Scientist: The target is a DUF4251 domain-containing protein from Bacteroidota, possibly just one domain of it: MKKQTLFLLFLLLTMPGLLRAQSRMTFNNLPLTGTVEEMAGKLMAQGFTHLKTDKNMIYLKGRHLGRDCEVVLLATPLTQTIWKVHVALPKDLTWLSLKTNFSLLQKQLESQYGFAETYQTFQPPCSDGDGKELQALTGGKCTWMAVWKMAQGTLLMEIQARGLISLSYEDGANLTLKHEEEKLLLRNRP

The starting nanobody is: QVQLQESGGGLVQAGGSLTLSCAVSGLTVSNYIMGWFRQAPGKEREFVAAIRVVPSITYYTDSVKGRFTISRDNAKNTVFLQMNSLKPEDTAVYYCAALVNDPLSDYSIPEDYNYWGQGTQVTVSS

In silico complex, binder last:
Amino acid sequence: MKKQTLFLLFLLLTMPGLLRAQSRMTFNNLPLTGTVEEMAGKLMAQGFTHLKTDKNMIYLKGRHLGRDCEVVLLATPLTQTIWKVHVALPKDLTWLSLKTNFSLLQKQLESQYGFAETYQTFQPPCSDGDGKELQALTGGKCTWMAVWKMAQGTLLMEIQARGLISLSYEDGANLTLKHEEEKLLLRNRP
Amino acid sequence: QVQLQESGGGLVQAGGSLTLSCAVSGLTVSNYIMGWFRQAPGKEREFVAAIRVVPSITYYTDSVKGRFTISRDNAKNTVFLQMNSLKPEDTAVYYCAALVNDPLSDYSIPEDYNYWGQGTQVTVSS
């Protein structure tokens, strides 16, 4: 075999980890890797401020997609590994503002992540355009979501009953880790 | 009054199949995360499967992936668990549960669920 051919074959055999590397979910260009405390430190270096820490969650305040937000960093129960970032945008007072902001954010996110699956329905007799949309939303009669199911995990954007848009960035690899840690925790209970 | 009622449990031989049903009243399943949990004798209640009904996102514990399928029928307000390739280790009481759609709630943690059924026994014989 030629020396160059042997070298290329050796490189392919010695890089299996790169060929198996799983894409990772990112938030503000930071991968959801390491501990929730490490992730909080990286976000604070971007200008986020700490609000509180509660069990497996760290609450921060900062900016995302050009908007003020509160975020919650969610940790796995044993290793405290970051697996999810939840983003709450500021509350809106009108249905029109919610719809408009949702549409703008969906276009922005689609430019980055590709086409979302979209769900935009009211439970009858409620409907969009009836003038009672906020009442239907707070009453649990409205679904307004965009979902990106991707190799690295799931991104979910929704209008919540409390009258705000939220985003959830979920890392697929660390969701698996979360489930494994929960199984280990159950085995080790007295 | 919210009620969740499981049915479809019973005795089945290893390798067999069962379909569990959860009929729901007092809430609309499309507005909740719906979950299945199981409890074997002497063990704590463990997560099996969950569905966010709209959008339809499903979650499974690793030991049931590829064998169990969670689904729903919105017209009947009913959630299902199709269990295939059953093993003796699947023997347990199976519970249906509903979790309020709170983005900080954990679908895999039984203590986060707001409403529970009474359970249905599944027994898998060798």

All structures and binding effects discussed here are inferred by computation rather than observed.

Would the binder changes R52Q/Y107W, numbering sequentially along each chain, likely compromise its hold on the target?

Colleague: Yes, the hold is predicted to weaken. In the starting design, our reference, R52 in CDR2 forms a salt bridge with target E158, while Y107 in CDR3 hydrogen-bonds to and rests against target H179. Glutamine removes the charge and tryptophan the hydroxyl. The variant has no reliable pose, and either change could be responsible.

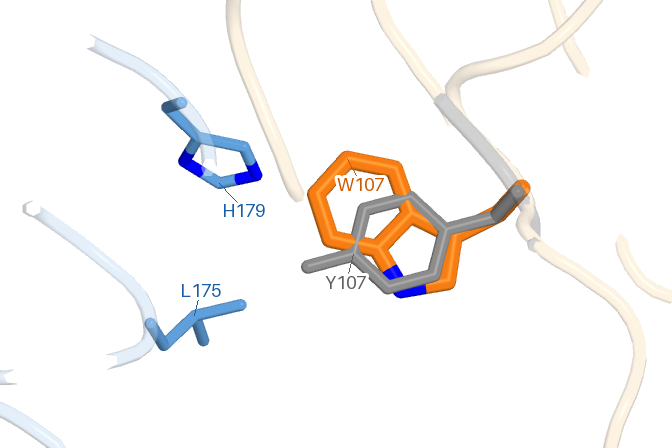
Y107W beside target L175 and H179, with the old side chain gray, the new one orange and target residues blue. In every panel, a dashed line is a polar contact in that particular model; some don't hold up in repeat predictions, and the text doesn't count them.

Scientist: I'm curious whether N31P/Y59F leaves the target bound more firmly than the reference does.

Colleague: No, less firmly, by prediction. N31 in CDR1 hydrogen-bonds to the backbone of target G140, and Y59 in CDR2 leans on target L175. Both replacements remove hydrogen-bonding groups, but with the variant's placement uncertain, their effects can't be separated.

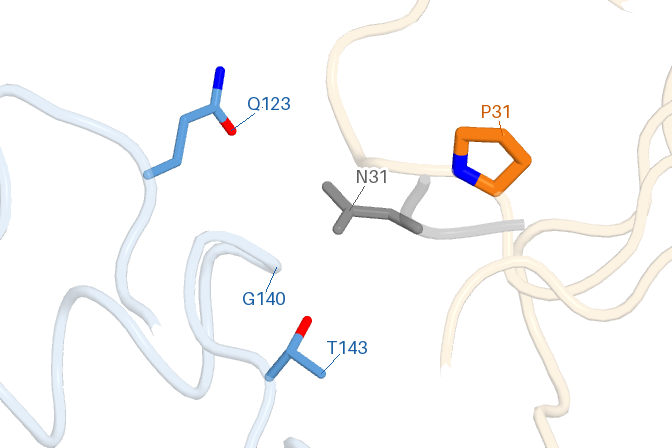
N31P, overlaid on the earlier design's pose, near target Q123, G140 and T143.

Scientist: Tell me if N31P alone compromises binding.

Colleague: Yes, predicted binding suffers, again without a dependable pose, so this change is harmful even without Y59F. Proline can't donate a hydrogen bond to target G140, and its ring may also constrain CDR1 awkwardly.

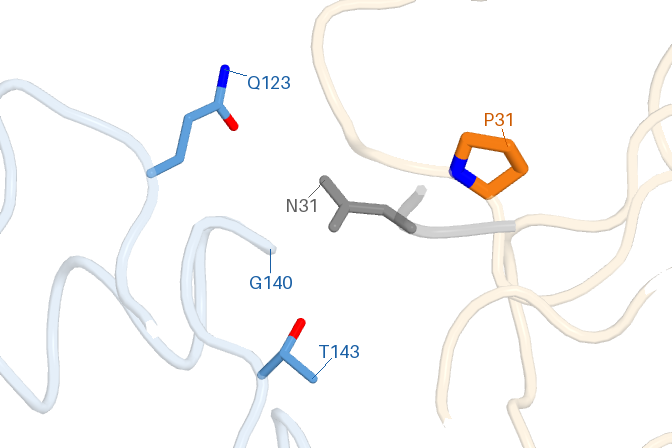
N31P alone, overlaid on the earlier design's pose, with target Q123, G140 and T143.

Scientist: Would the I57E variant hurt the binder's grip?

Colleague: Yes, it is expected to weaken it. I57 in CDR2 sits against V147 on a target strand. The new contacts are uncertain, but a charged carboxylate is plausibly a poor partner for that nonpolar side chain.

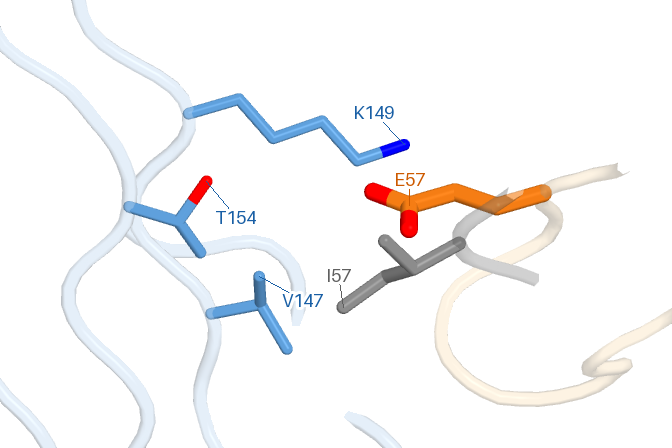
I57E near target V147, K149 and T154.

Scientist: Does I109Y hurt binding?

Colleague: Yes, in the prediction it does. I109 in CDR3 lies against E182 on a target helix. The larger aromatic ring may not fit there, though no trustworthy pose emerges to confirm that.

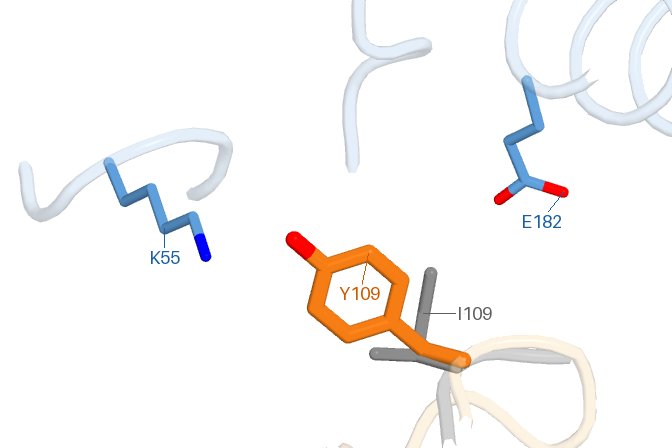
I109Y near target K55 and E182.

Scientist: Would P103T likely compromise the hold?

Colleague: Yes, it likely would. P103 in CDR3 nestles against target H86 and Q160, and its backbone hydrogen-bonds to target K84. Threonine leaves the binding arrangement unresolved, perhaps because the loop depends on proline's rigidity.

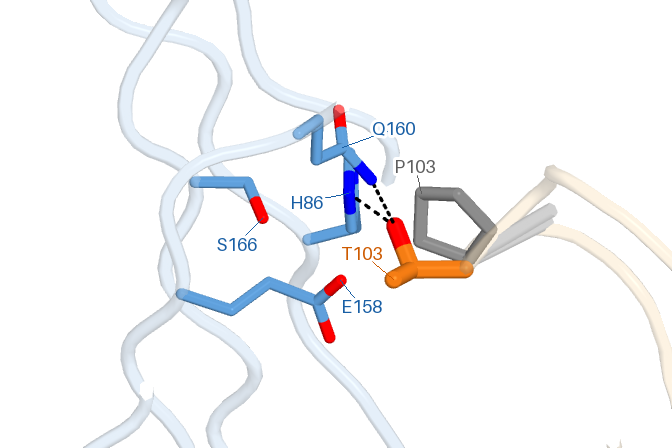
P103T among target H86, E158, Q160 and S166.

Scientist: I'd appreciate your insight on T28E. Is the target bound more firmly?

Colleague: No, about as firmly, as modelled. T28 in CDR1 only grazes target Q123, whereas the longer glutamate hydrogen-bonds to it. That bond may merely replace bonds to water. The starting design remains the reference.

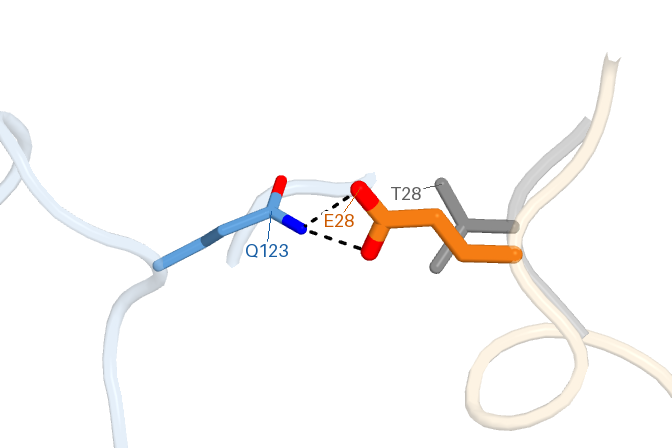
T28E beside target Q123.

Scientist: Tell me if S105G/N114D compromises binding.

Colleague: It doesn't; predicted binding strengthens greatly, and this becomes the reference. Neither CDR3 position has a steady target contact before or after, so direct contacts don't explain the gain. Elsewhere, CDR1 engages a target loop: T28's backbone bonds to K141, V29 rests on G140, and S30 pairs backbones with G140. Meanwhile, binder F47 leaves target H179, and the backbones of S56 and P103 lose their bonds to target K149 and K84. Glycine's flexibility or aspartate's charge might resettle CDR3, but neither can be credited alone.

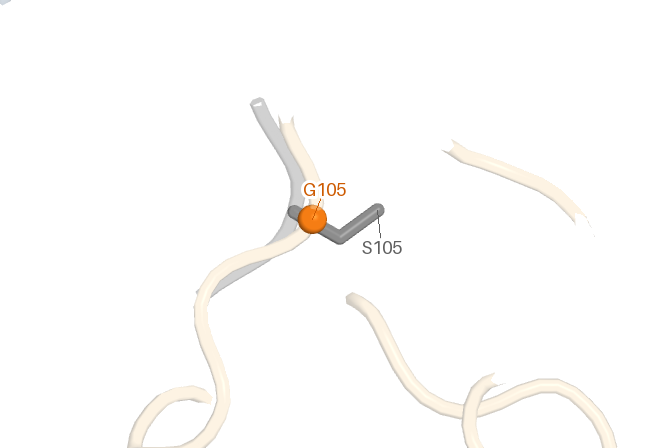
S105G, with no target residue close enough to be drawn.

Scientist: Would the I57F variant hurt the grip?

Colleague: Yes, the computed grip is much weaker. In this reference, I57 only brushes target V147 and K149, and phenylalanine yields no reliable pose. Since glutamate also fares poorly, the position may need isoleucine's compact, branched shape as well as its nonpolar character.

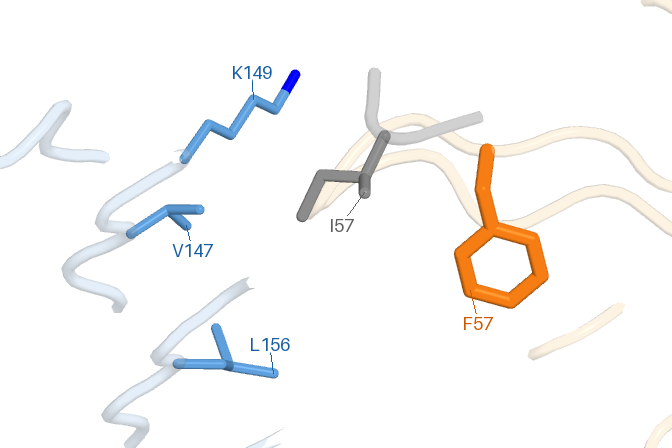
I57F near target V147, K149 and L156.

Scientist: Does S108D hurt binding?

Colleague: Yes, it is predicted to hurt badly. The hydroxyl of S108 in CDR3 hydrogen-bonds to both K178 and E182 on the target helix. Aspartate's placement is uncertain; it might attract the lysine, but it would repel the glutamate and couldn't normally donate a hydrogen bond.

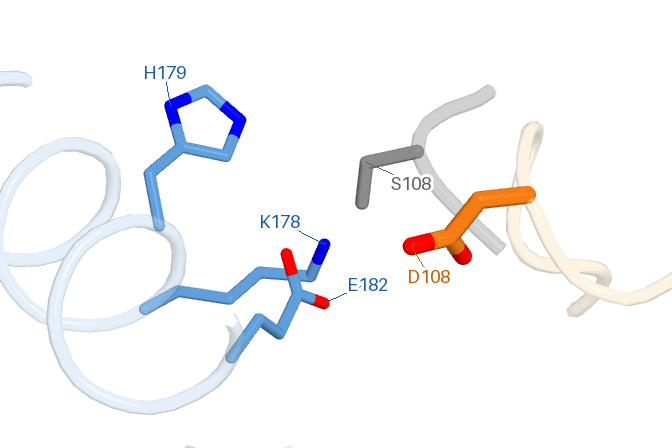
S108D beside target K178, H179 and E182.

Scientist: Would T28Y/Y59V likely compromise the hold?

Colleague: Yes, a large loss is expected. T28's backbone bonds to target K141, and Y59 lightly touches target E170. The changes add bulk in CDR1 and remove a ring from CDR2. Without a credible pose, I can't say which matters.

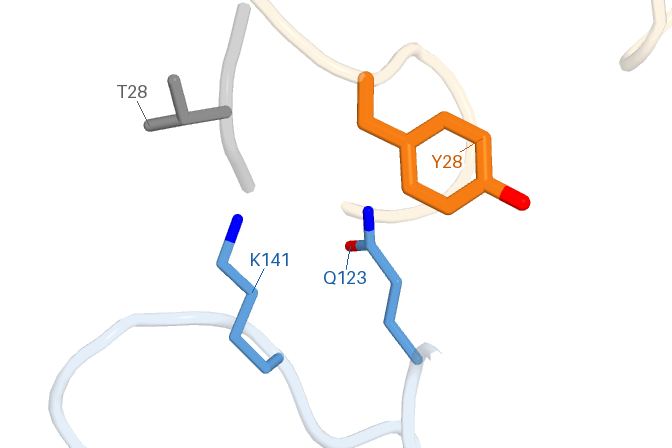
T28Y, overlaid on the earlier design's pose, near target Q123 and K141.

Scientist: I'm curious whether S30D/Y59F binds more firmly than the reference.

Colleague: No, far less firmly, according to the prediction. S30 bonds to target G140's backbone through both its backbone and its side chain, and a carboxylate could be unwelcome there. Phenylalanine also removes Y59's hydroxyl near target E170. The pose is unresolved, and neither change is isolated.

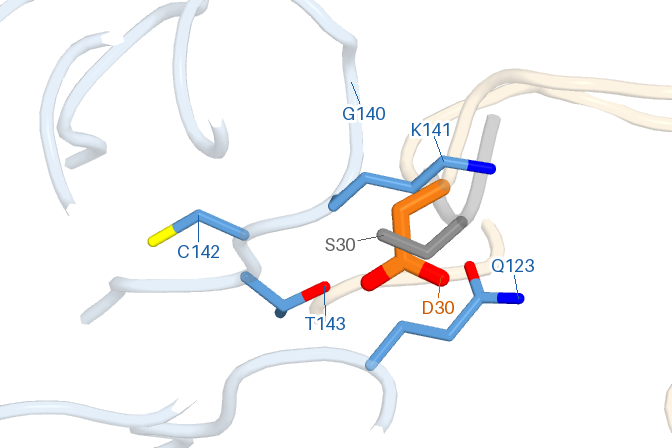
S30D, overlaid on the earlier design's pose, beside target Q123, G140, K141, C142 and T143.

Scientist: Tell me if D106L compromises binding.

Colleague: It doesn't; it strengthens modelled binding and is carried forward. D106 in CDR3 forms a salt bridge with target K178 but also sits near the negative E182. Leucine instead settles against target L74 and W83. Covering those nonpolar side chains and relieving the repulsion probably outweigh the lost bridge. Nearby, binder L104 trades target V72 for M57, and P103's backbone bonds to target Q160. Binder S30 also comes against target Q123.

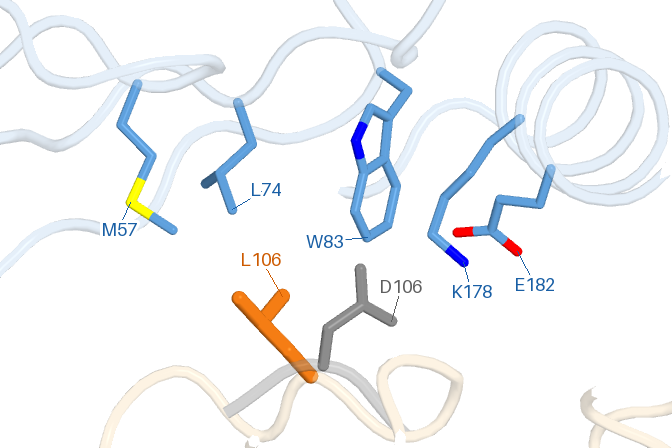
D106L among target M57, L74, W83, K178 and E182.

Scientist: Would the S30V variant hurt the grip?

Colleague: No, it is predicted to improve it, making this the reference. Valine gives up serine's side-chain bond to target G140, keeps the backbone pairing and the contact with Q123, and adds packing against K141. A small nonpolar group seems to suit this loop. Binder N31 also gains a hydrogen bond to target T143, and framework E46 forms a salt bridge with target K183, although binder R38 brings a like charge near that lysine.

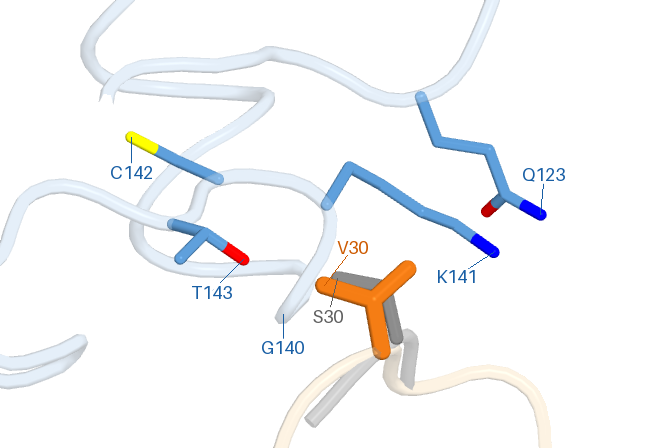
S30V beside target Q123, G140, K141, C142 and T143.

Scientist: Does L106V hurt binding?

Colleague: Yes, computed binding weakens, so leucine stays. It reaches both target L74 and W83, whereas the shorter valine only skims L74, suggesting that reach matters here. Binder N31 and Y107 also lose hydrogen bonds to target T143 and K178, respectively, though R52 gains contact with target M145.

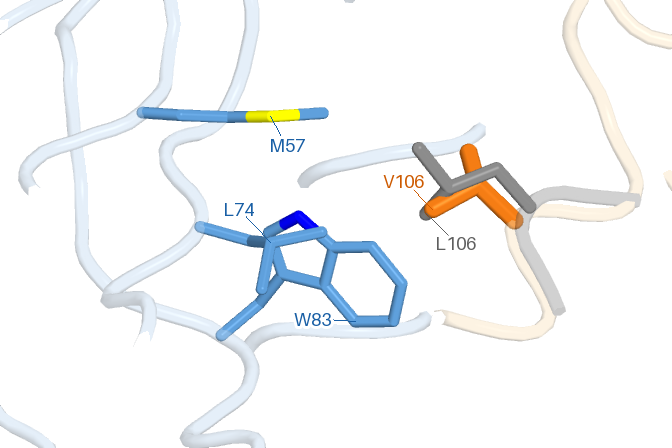
L106V near target M57, L74 and W83.

Scientist: Would P55A likely compromise the hold?

Colleague: Unlikely; the hold would probably tighten, and the change is kept. P55 in CDR2 lies against target Y119, M145, V147 and L156. Alanine retains only Y119 of these, but its backbone hydrogen-bonds to target K149. Neighboring binder V54 now meets M145, while N31 loses its bond to T143. Removing the ring may let CDR2 sit more comfortably on the strands.

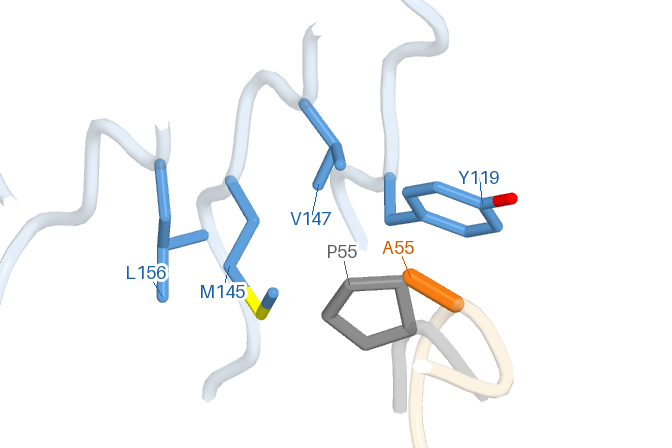
P55A among target Y119, M145, V147 and L156.

Scientist: What about S108M: is the target bound more firmly than with the reference?

Colleague: No, much less firmly, as predicted. Methionine rests against target K178 and H179 but gives up serine's hydrogen bonds to K178 and E182. Binder F47, S56 and Y59 also lose their respective contacts with target H179, K149 and E170. Together with S108D, this suggests the site needs a small, neutral hydroxyl.

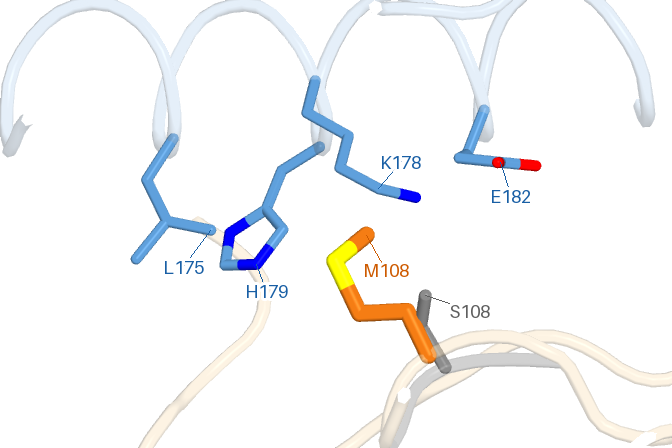
S108M near target L175, K178, H179 and E182.

Scientist: Which design comes out best overall?

Colleague: The one carrying S30V/P55A/S105G/D106L/N114D, which has a confidently modelled interface and is predicted to bind far better than the start: QVQLQESGGGLVQAGGSLTLSCAVSGLTVVNYIMGWFRQAPGKEREFVAAIRVVASITYYTDSVKGRFTISRDNAKNTVFLQMNSLKPEDTAVYYCAALVNDPLGLYSIPEDYDYWGQGTQVTVSS

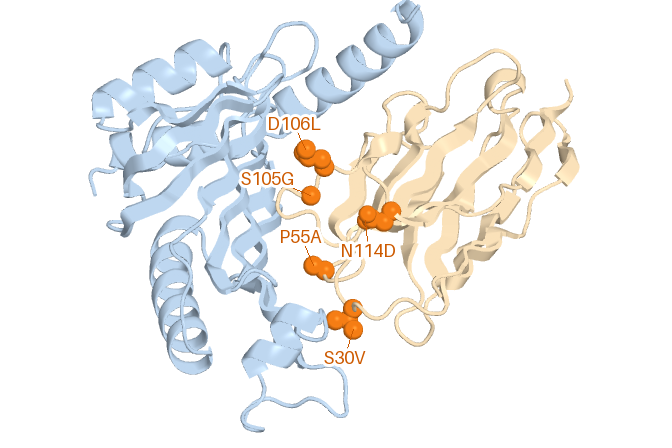
The whole final complex, with the target pale blue, the binder pale orange and side chains that differ from the start as orange spheres.

Scientist: So what does this target want from a binder?

Colleague: The predictions favor nonpolar side chains of the right size on its strands. In CDR3, L106 reaches target L74 and W83, L104 covers M57, V72 and H86, and proline is preferred to threonine at 103. G105 and D114 help as a pair, apparently indirectly. In CDR2, R52, V54, A55 and I57 cover the patch formed by target Y119, M145, V147 and L156.

On the target's helical face, they favor hydrogen-bonding side chains: S108 at K178 and E182, and Y107 at K178 and H179. Binder Y59 bonds to target E170, and framework E44 pairs with target R189, though neither is changed on its own. In CDR1, they favor backbone bonds to target G140 and K141, a small nonpolar V30, and N31, which ends up bonding to target E158.

They argue against proline at binder position 31, glutamate or phenylalanine at 57, aspartate or valine at 106, aspartate or methionine at 108, and tyrosine at 109.